The starting design was a nanobody directed at a phage virion morphogenesis protein from an unclassified Psychrobacter. Both chains are numbered sequentially, without antibody numbering.

Target, possibly a single domain: MSTAITWQGLADCRALFARLREQTDDLTPILDTIGHELTESTKERIADEKKTPEGTAWKPLTEKYARYKSRKSSGGLLVYTGMLLQSITYNVPTQRKVVVGATEEYAKYVQAERPFLGISNDDSNAIIKHIKRALRDAN

Starting nanobody: QVQLVESGGGLVQPGGRLRLSCAASGFKPRILMVQWYRQSPGTERELVAAILIGSGATDYGDSVKGRFTISRDNAKTTVYLEMNSLKPEDTATYYCSAIDTAGQYWGRGTQVTVSS

Predicted complex (target, then binder):
Amino acid sequence: MSTAITWQGLADCRALFARLREQTDDLTPILDTIGHELTESTKERIADEKKTPEGTAWKPLTEKYARYKSRKSSGGLLVYTGMLLQSITYNVPTQRKVVVGATEEYAKYVQAERPFLGISNDDSNAIIKHIKRALRDAN
Amino acid sequence: QVQLVESGGGLVQPGGRLRLSCAASGFKPRILMVQWYRQSPGTERELVAAILIGSGATDYGDSVKGRFTISRDNAKTTVYLEMNSLKPEDTATYYCSAIDTAGQYWGRGTQVTVSS
């Protein structure tokens, strides 16, 4: 089981996507680009340990929870972080959807404590730039 | 091209010290995490230490806590493993591993031998 979020371009950038669909039959390349972008930003968010996707600062783990988690895993909290980073992936199930998630089962517990999955304002701006570039190249 | 080059291994007596280096190049935009692993013949690879390059947060395997210290230089291109109070059971090939947004990469390893 994985923990995931879905980006549906029509909701966020409907007019831009409609224009792109008028100019190409296959949106897979742009959706793959979006998937890579979101995967990269998610990994950076995990590694920086600073903020949720919405910009709210991560709360420190409680001392008791951090010690408990470390004792239940060999190698401490950064073993989890390394495994989590490597498990972040995306897929493009339809011509309108990108799913980004983690394949590790414990990711749902990390997400509850320190949200890392989500679409930030910076993510949205990067996606819009990619779509605009695709529109220019199609002309 | 991504490259990781380990150095600093060698032969040392029990109670001695060594400093391993992992020099990283070809990562763009940047490295997110560096890990040191070790492996003795006939055993599974063991995580020794890890550092998140951006924040500087570190963690250690239980067998090396208090004896080993992982750190990074100011340019964040070289990661060090300071090994103190070395024991015969620390004898292993030590590997540097780095993670960026694209994946995980491995160095070739450097041998550390602790014996009298």

The nanobody lay across two largely helical patches. On one, its L32 (CDR1) rested against target K43 and A47, while its T101 (CDR3) met E40 and E44 and made a backbone hydrogen bond to K43. On the other, binder M33, A50, L52 and D59 gathered around target L78, and binder I99 covered G82, L85 and Q86.

All structures and binding effects here were computed, and none was measured. Each candidate was compared with its parent, the best design up to that point. Changed residues always belong to the binder, and their contact partners to the target.

## Candidate 1

M33->R with D59->E was predicted to destabilize the complex severely. M33 had packed against target L78, T81 and G82, and D59 in CDR2 had hydrogen-bonded to the backbone of L77 and L78. The variant found no reliable pose. Arginine may have brought charge into an uncharged patch, or the longer glutamate may have overshot the backbone.

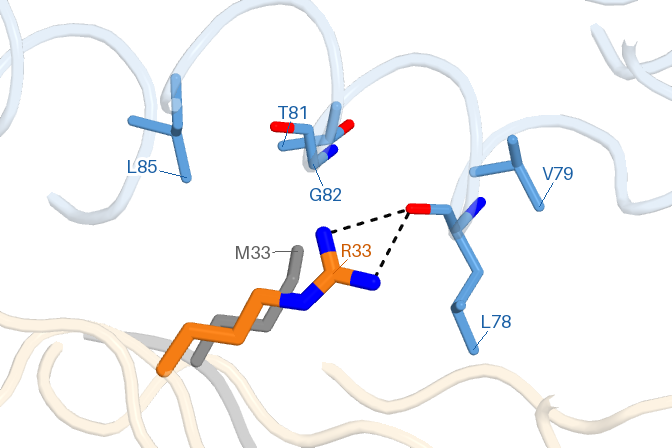
M33->R is shown with the old side chain gray, the new one orange and target L78, V79, T81, G82 and L85 blue. Throughout, dashed lines are the polar contacts of just the one model drawn; the text follows the consensus of the predictions, so the two can differ.

## Candidate 2

P29->G and T101->D were also predicted to be strongly destabilizing, and the binder's placement became uncertain. P29 in CDR1 had only grazed target E44, but T101 lay against both E40 and E44. Aspartate there would probably be repelled, although glycine could also have loosened CDR1.

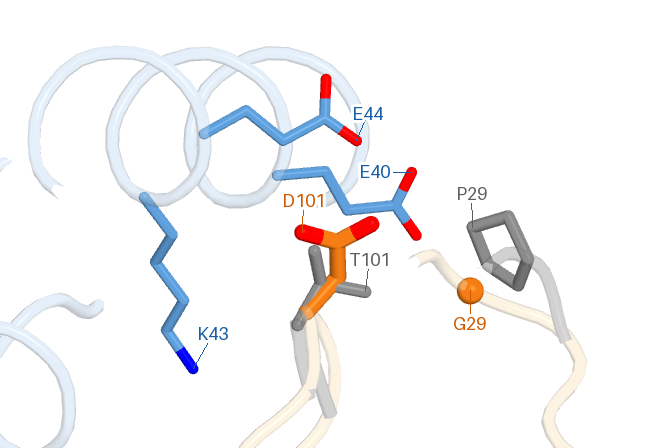
T101->D and P29->G appear with target E40, K43 and E44.

## Candidate 3

L32->F together with T58->L was predicted to stabilize the complex, and this became the parent. Phenylalanine kept leucine's contacts with target K43 and A47 and added E40 and E44. Even charged side chains have hydrocarbon stems on which a ring can lie. Binder T101 also reached H36 and T39, and D100 gained a backbone hydrogen bond to K43. Position 58 in CDR2 still only brushed L78, making the ring the likelier contributor.

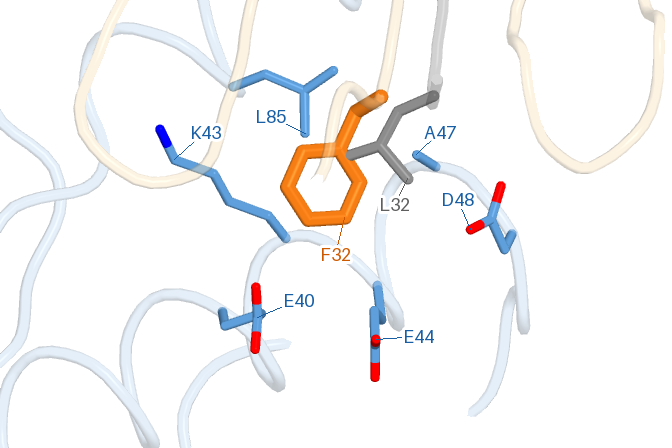
L32->F is drawn beside target E40, K43, E44, A47, D48 and L85.

## Candidate 4

Three CDR3 changes, T101->V, G103->I and Q104->S, brought a large predicted destabilization. Valine kept the backbone bond to target K43 but lost threonine's hydrogen bond to E40 and its contact with T39. I103 found no lasting partner, and the short serine scarcely reached Q86, against which glutamine had packed. Any of the three could have contributed.

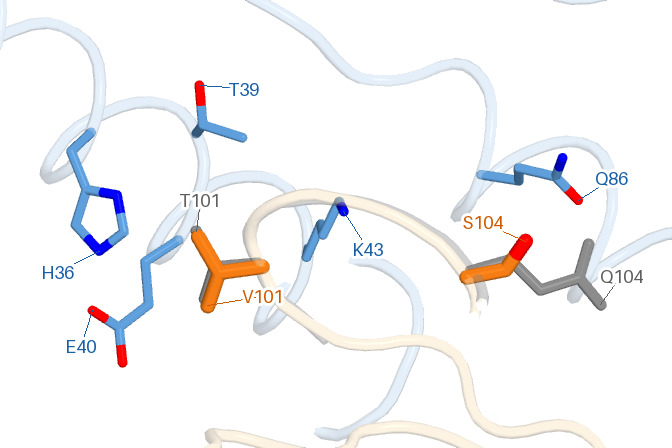
T101->V and Q104->S appear with target H36, T39, E40, K43 and Q86.

## Candidate 5

With F32->D and T101->E, the complex was predicted to be far less stable, and no dependable pose emerged. Both parent residues had touched target E40, and F32 also covered E44. The changes removed the ring and put two negative charges by an acidic helix face, so repulsion was a plausible cause.

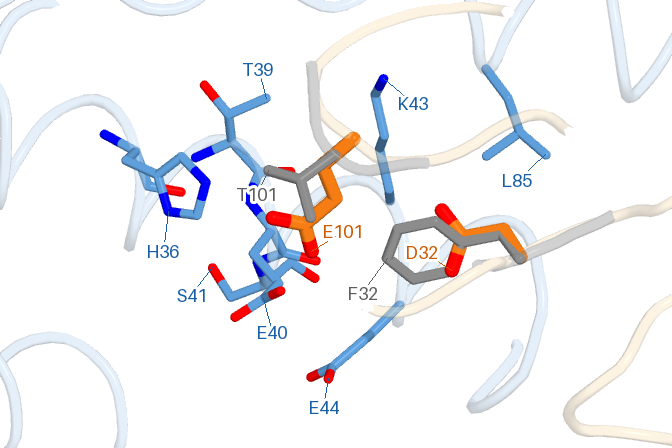
F32->D and T101->E, laid onto the parent's pose, are shown near target H36, E40, K43 and E44.

## Candidate 6

G54->L, S55->G and T101->W were predicted to destabilize the complex. In CDR2, leucine gained packing against target D48, while position 55 remained marginal. Tryptophan kept H36 and the backbone bond to K43, but lost T39 and E40. It may have been too bulky to settle where threonine had.

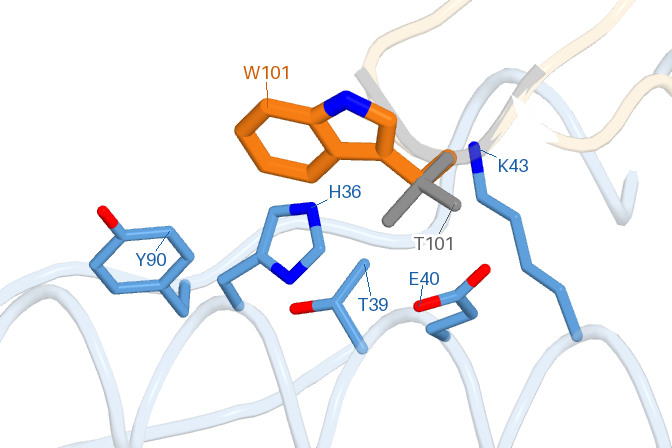
T101->W is drawn with target H36, T39, E40, K43 and Y90.

## Candidate 7

A steep predicted loss of stability followed F32->L and A50->L, with no trustworthy pose. Returning to leucine gave up the broad ring, but the starting design had docked with L32. That cast suspicion on position 50 in CDR2, where alanine already touched target L78 and leucine might have crowded it.

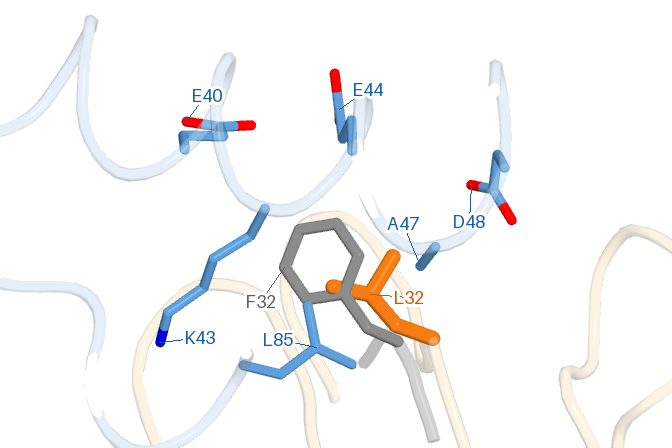
F32->L appears beside target E40, K43, E44 and A47.

## Candidate 8

L52->P, L58->V and D59->N, all in CDR2, were predicted to destabilize the complex greatly and left its arrangement unresolved. L52 had bridged target A47 and L78, whereas L58 was peripheral. Proline could have distorted the backbone, and asparagine might have weakened aspartate's hydrogen bonds to the backbone of L77 and L78.

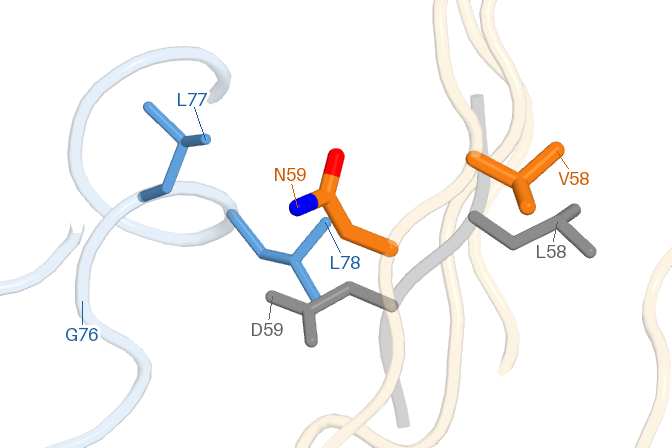
D59->N and L58->V are shown with target G76, L77 and L78.

## Candidate 9

R30->H with Q104->N left predicted stability about the same, and the parent stayed. In CDR1, arginine's salt bridges to target E44 and D48 gave way to histidine's hydrogen bonds to E40 and E44. Asparagine kept contact with Q86 and hydrogen-bonded to it, while a few contacts elsewhere disappeared. Both positions seemed to tolerate another polar residue, though gains and losses may have cancelled.

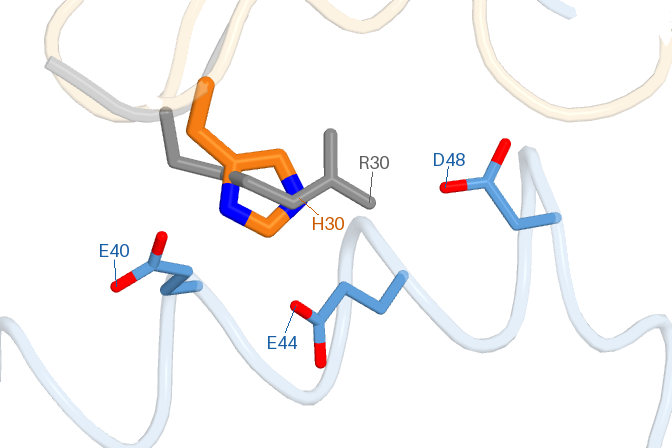
R30->H is drawn with target E40, E44 and D48.

## Candidate 10

The combination of F32->I, G54->S and S55->G was predicted to be heavily destabilizing, and no convincing pose was found. Positions 54 and 55 had hardly met the target, whereas F32 spanned E40 to A47. Isoleucine may have been a poor substitute for the flat ring, although moving a glycine could also have reshaped CDR2.

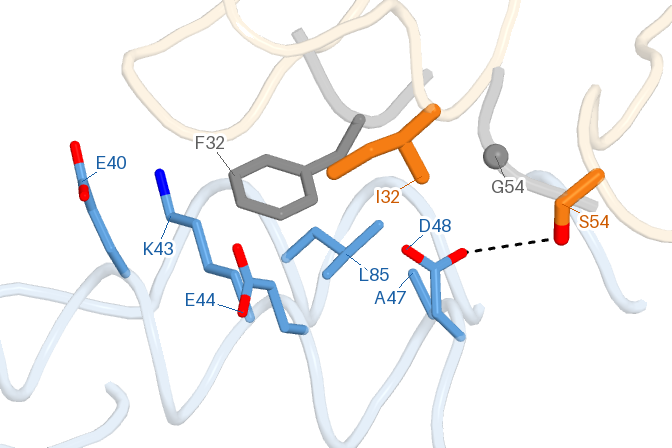
F32->I and G54->S appear with target E40, K43, E44, A47 and D48.

## Candidate 11

D100->G and T101->V were predicted to stabilize the complex, and both were carried forward. The two positions kept their backbone bonds to target K43. Valine, shaped much like threonine, packed against H36, T39 and E40 without the hydrogen bond to E40. Glycine may have helped by removing a negative charge near the acidic helix or letting the loop settle. Candidate 4 had also carried valine, so its effect could not be separated from its companions.

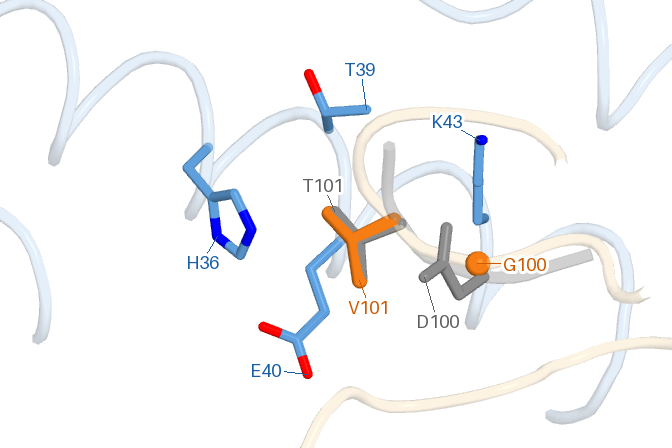
T101->V and D100->G are shown with target H36, T39, E40 and K43.

## Candidate 12

L58->F, I99->G and G100->R were predicted to destabilize the complex sharply, and the binder had no settled position. L58 had been marginal, but I99 had covered target G82, L85 and Q86, and glycine would leave that surface bare. Arginine at 100 would also put positive charge near target K43.

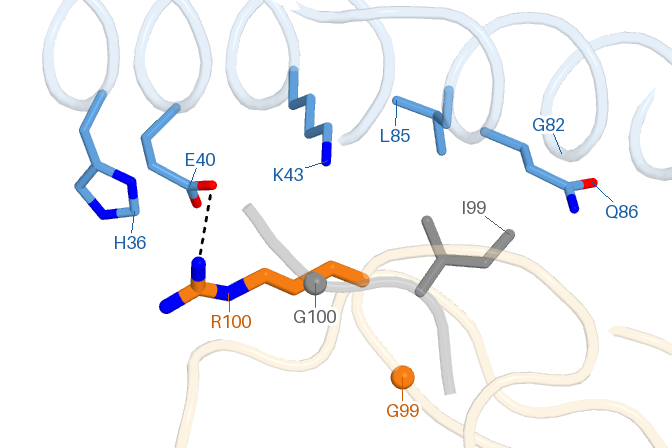
G100->R and I99->G appear near target K43, G82, L85 and Q86.

## Candidate 13

For F32->L, G100->D and V101->S, the prediction was a large destabilization. Leucine touched the same target residues as the ring had in this parent: K43, E44 and A47. Aspartate lost the backbone bond from position 100 to K43, and serine no longer packed against H36 and T39. The clearest losses thus lay in CDR3.

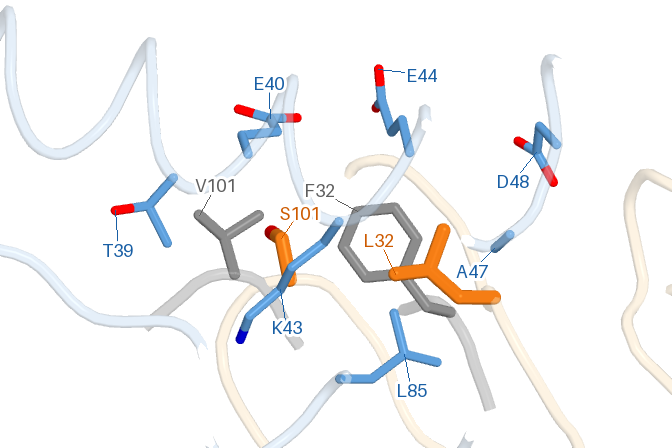
F32->L and V101->S are drawn with target T39, E40, K43, E44 and A47.

## Candidate 14

A57->V, L58->F and G103->I were predicted to stabilize the complex, giving a new parent. The contacts did not explain why. Positions 57 and 58 in CDR2 still only skimmed target L78, and I103 had no persistent partner. Binder F32 regained E40, while D59 lost its bond to the L77 backbone. With V101 and I103 now both accepted, Q104->S looked more suspect in candidate 4, although the background differed.

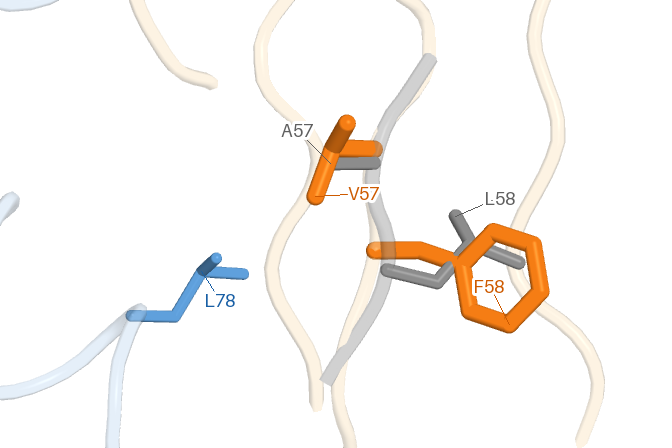
A57->V and L58->F are shown with target L78.

## Candidate 15

G54->K, G100->P and Q104->E were predicted to leave the complex much less stable. Lysine packed against target D48 without forming a salt bridge, proline kept the backbone bond to K43, and glutamate traded packing on Q86 for a hydrogen bond. Elsewhere, binder Q35 lost its hydrogen bond to Q86, and L52 lost A47. The new residues may have disturbed their neighbours.

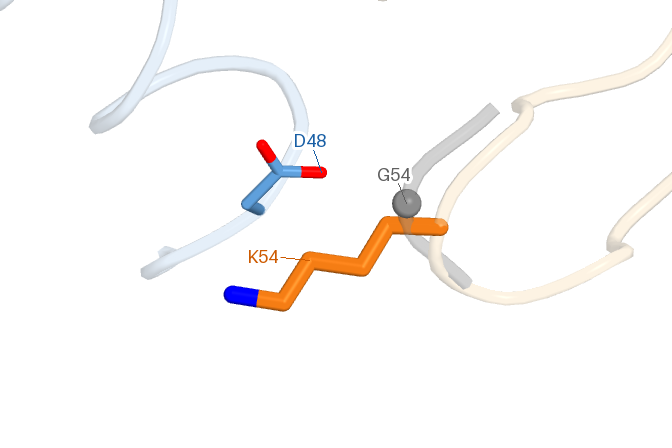
G54->K appears beside target D48.

## Candidate 16

Q35->P, A50->R and I99->L were together predicted to destabilize the complex. Proline in CDR1 gave up the hydrogen bond to target Q86, and leucine held L85 and Q86 but missed G82. Arginine reached V79 as well as L78, yet binder F32 lost E40 and A47, suggesting that the nanobody had shifted.

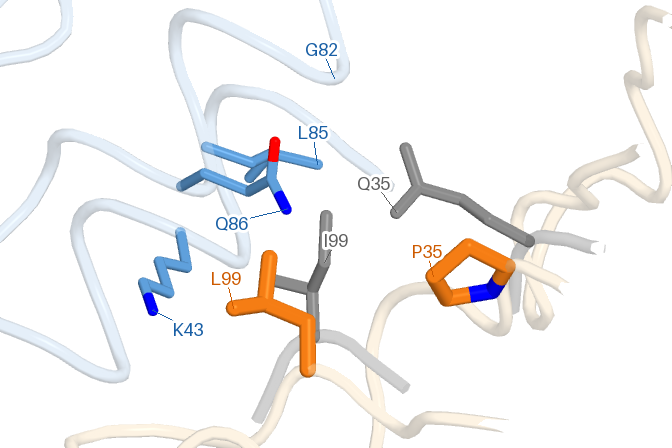
I99->L and Q35->P are drawn with target K43, G82, L85 and Q86.

## Candidate 17

P29->Y, F32->L and V101->P produced a severe predicted destabilization and no credible pose. P29 had lacked a stable partner, but F32 and V101 had together covered the target helix from H36 to A47. Proline has no backbone NH and might have disrupted the bonding to K43, just as the ring was removed.

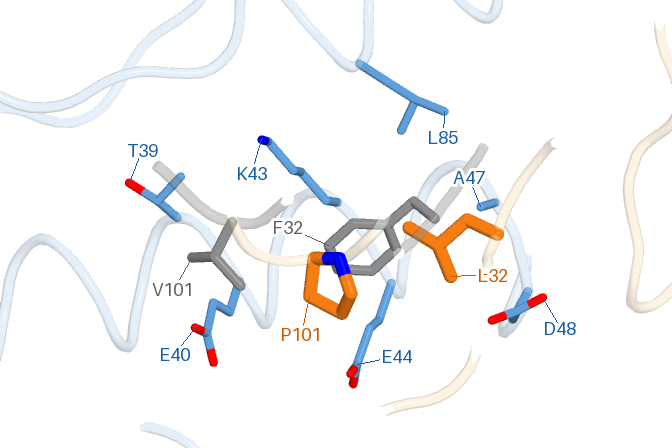
F32->L and V101->P appear with target T39, E40, K43, E44 and A47.

## The final design

Candidate 14 was the best overall, and its complex was predicted to be far more stable than the starting one, with a confidently modelled interface. It carried L32->F, A57->V, T58->F, D100->G, T101->V and G103->I.

Final nanobody: QVQLVESGGGLVQPGGRLRLSCAASGFKPRIFMVQWYRQSPGTERELVAAILIGSGVFDYGDSVKGRFTISRDNAKTTVYLEMNSLKPEDTATYYCSAIGVAIQYWGRGTQVTVSS

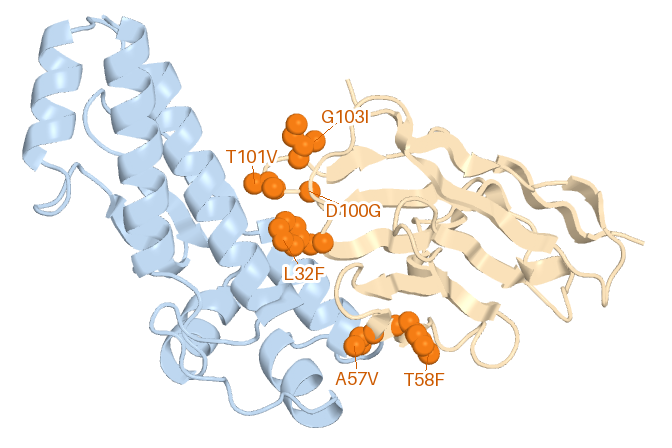
The whole final complex shows the target in pale blue, the binder in pale orange and the changed side chains as orange spheres.

Since changes always came in groups, preferences at single positions remain inferences. Along the target helix from H36 to D48, the predictions favored nonpolar cover: an aromatic ring at binder position 32 and a compact, branched residue at 101. They also favored glycine at 100, with the backbone of both 100 and 101 bonded to target K43. Binder R30 paired with the acidic E44 and D48, though histidine appeared tolerable.

On the second patch, they favored keeping binder M33 and I99 over target G82 and L85, a small A50 and an aspartate at 59 beside L78, and L52 against A47. Target Q86 appeared to suit neutral amides at binder positions 35 and 104.

The predictions argued against acidic residues at binder positions 32 and 101, a very bulky or very small residue at 101, larger side chains at 50 and loss of the side chain at 99. Every candidate that introduced a proline was also predicted to destabilize the complex.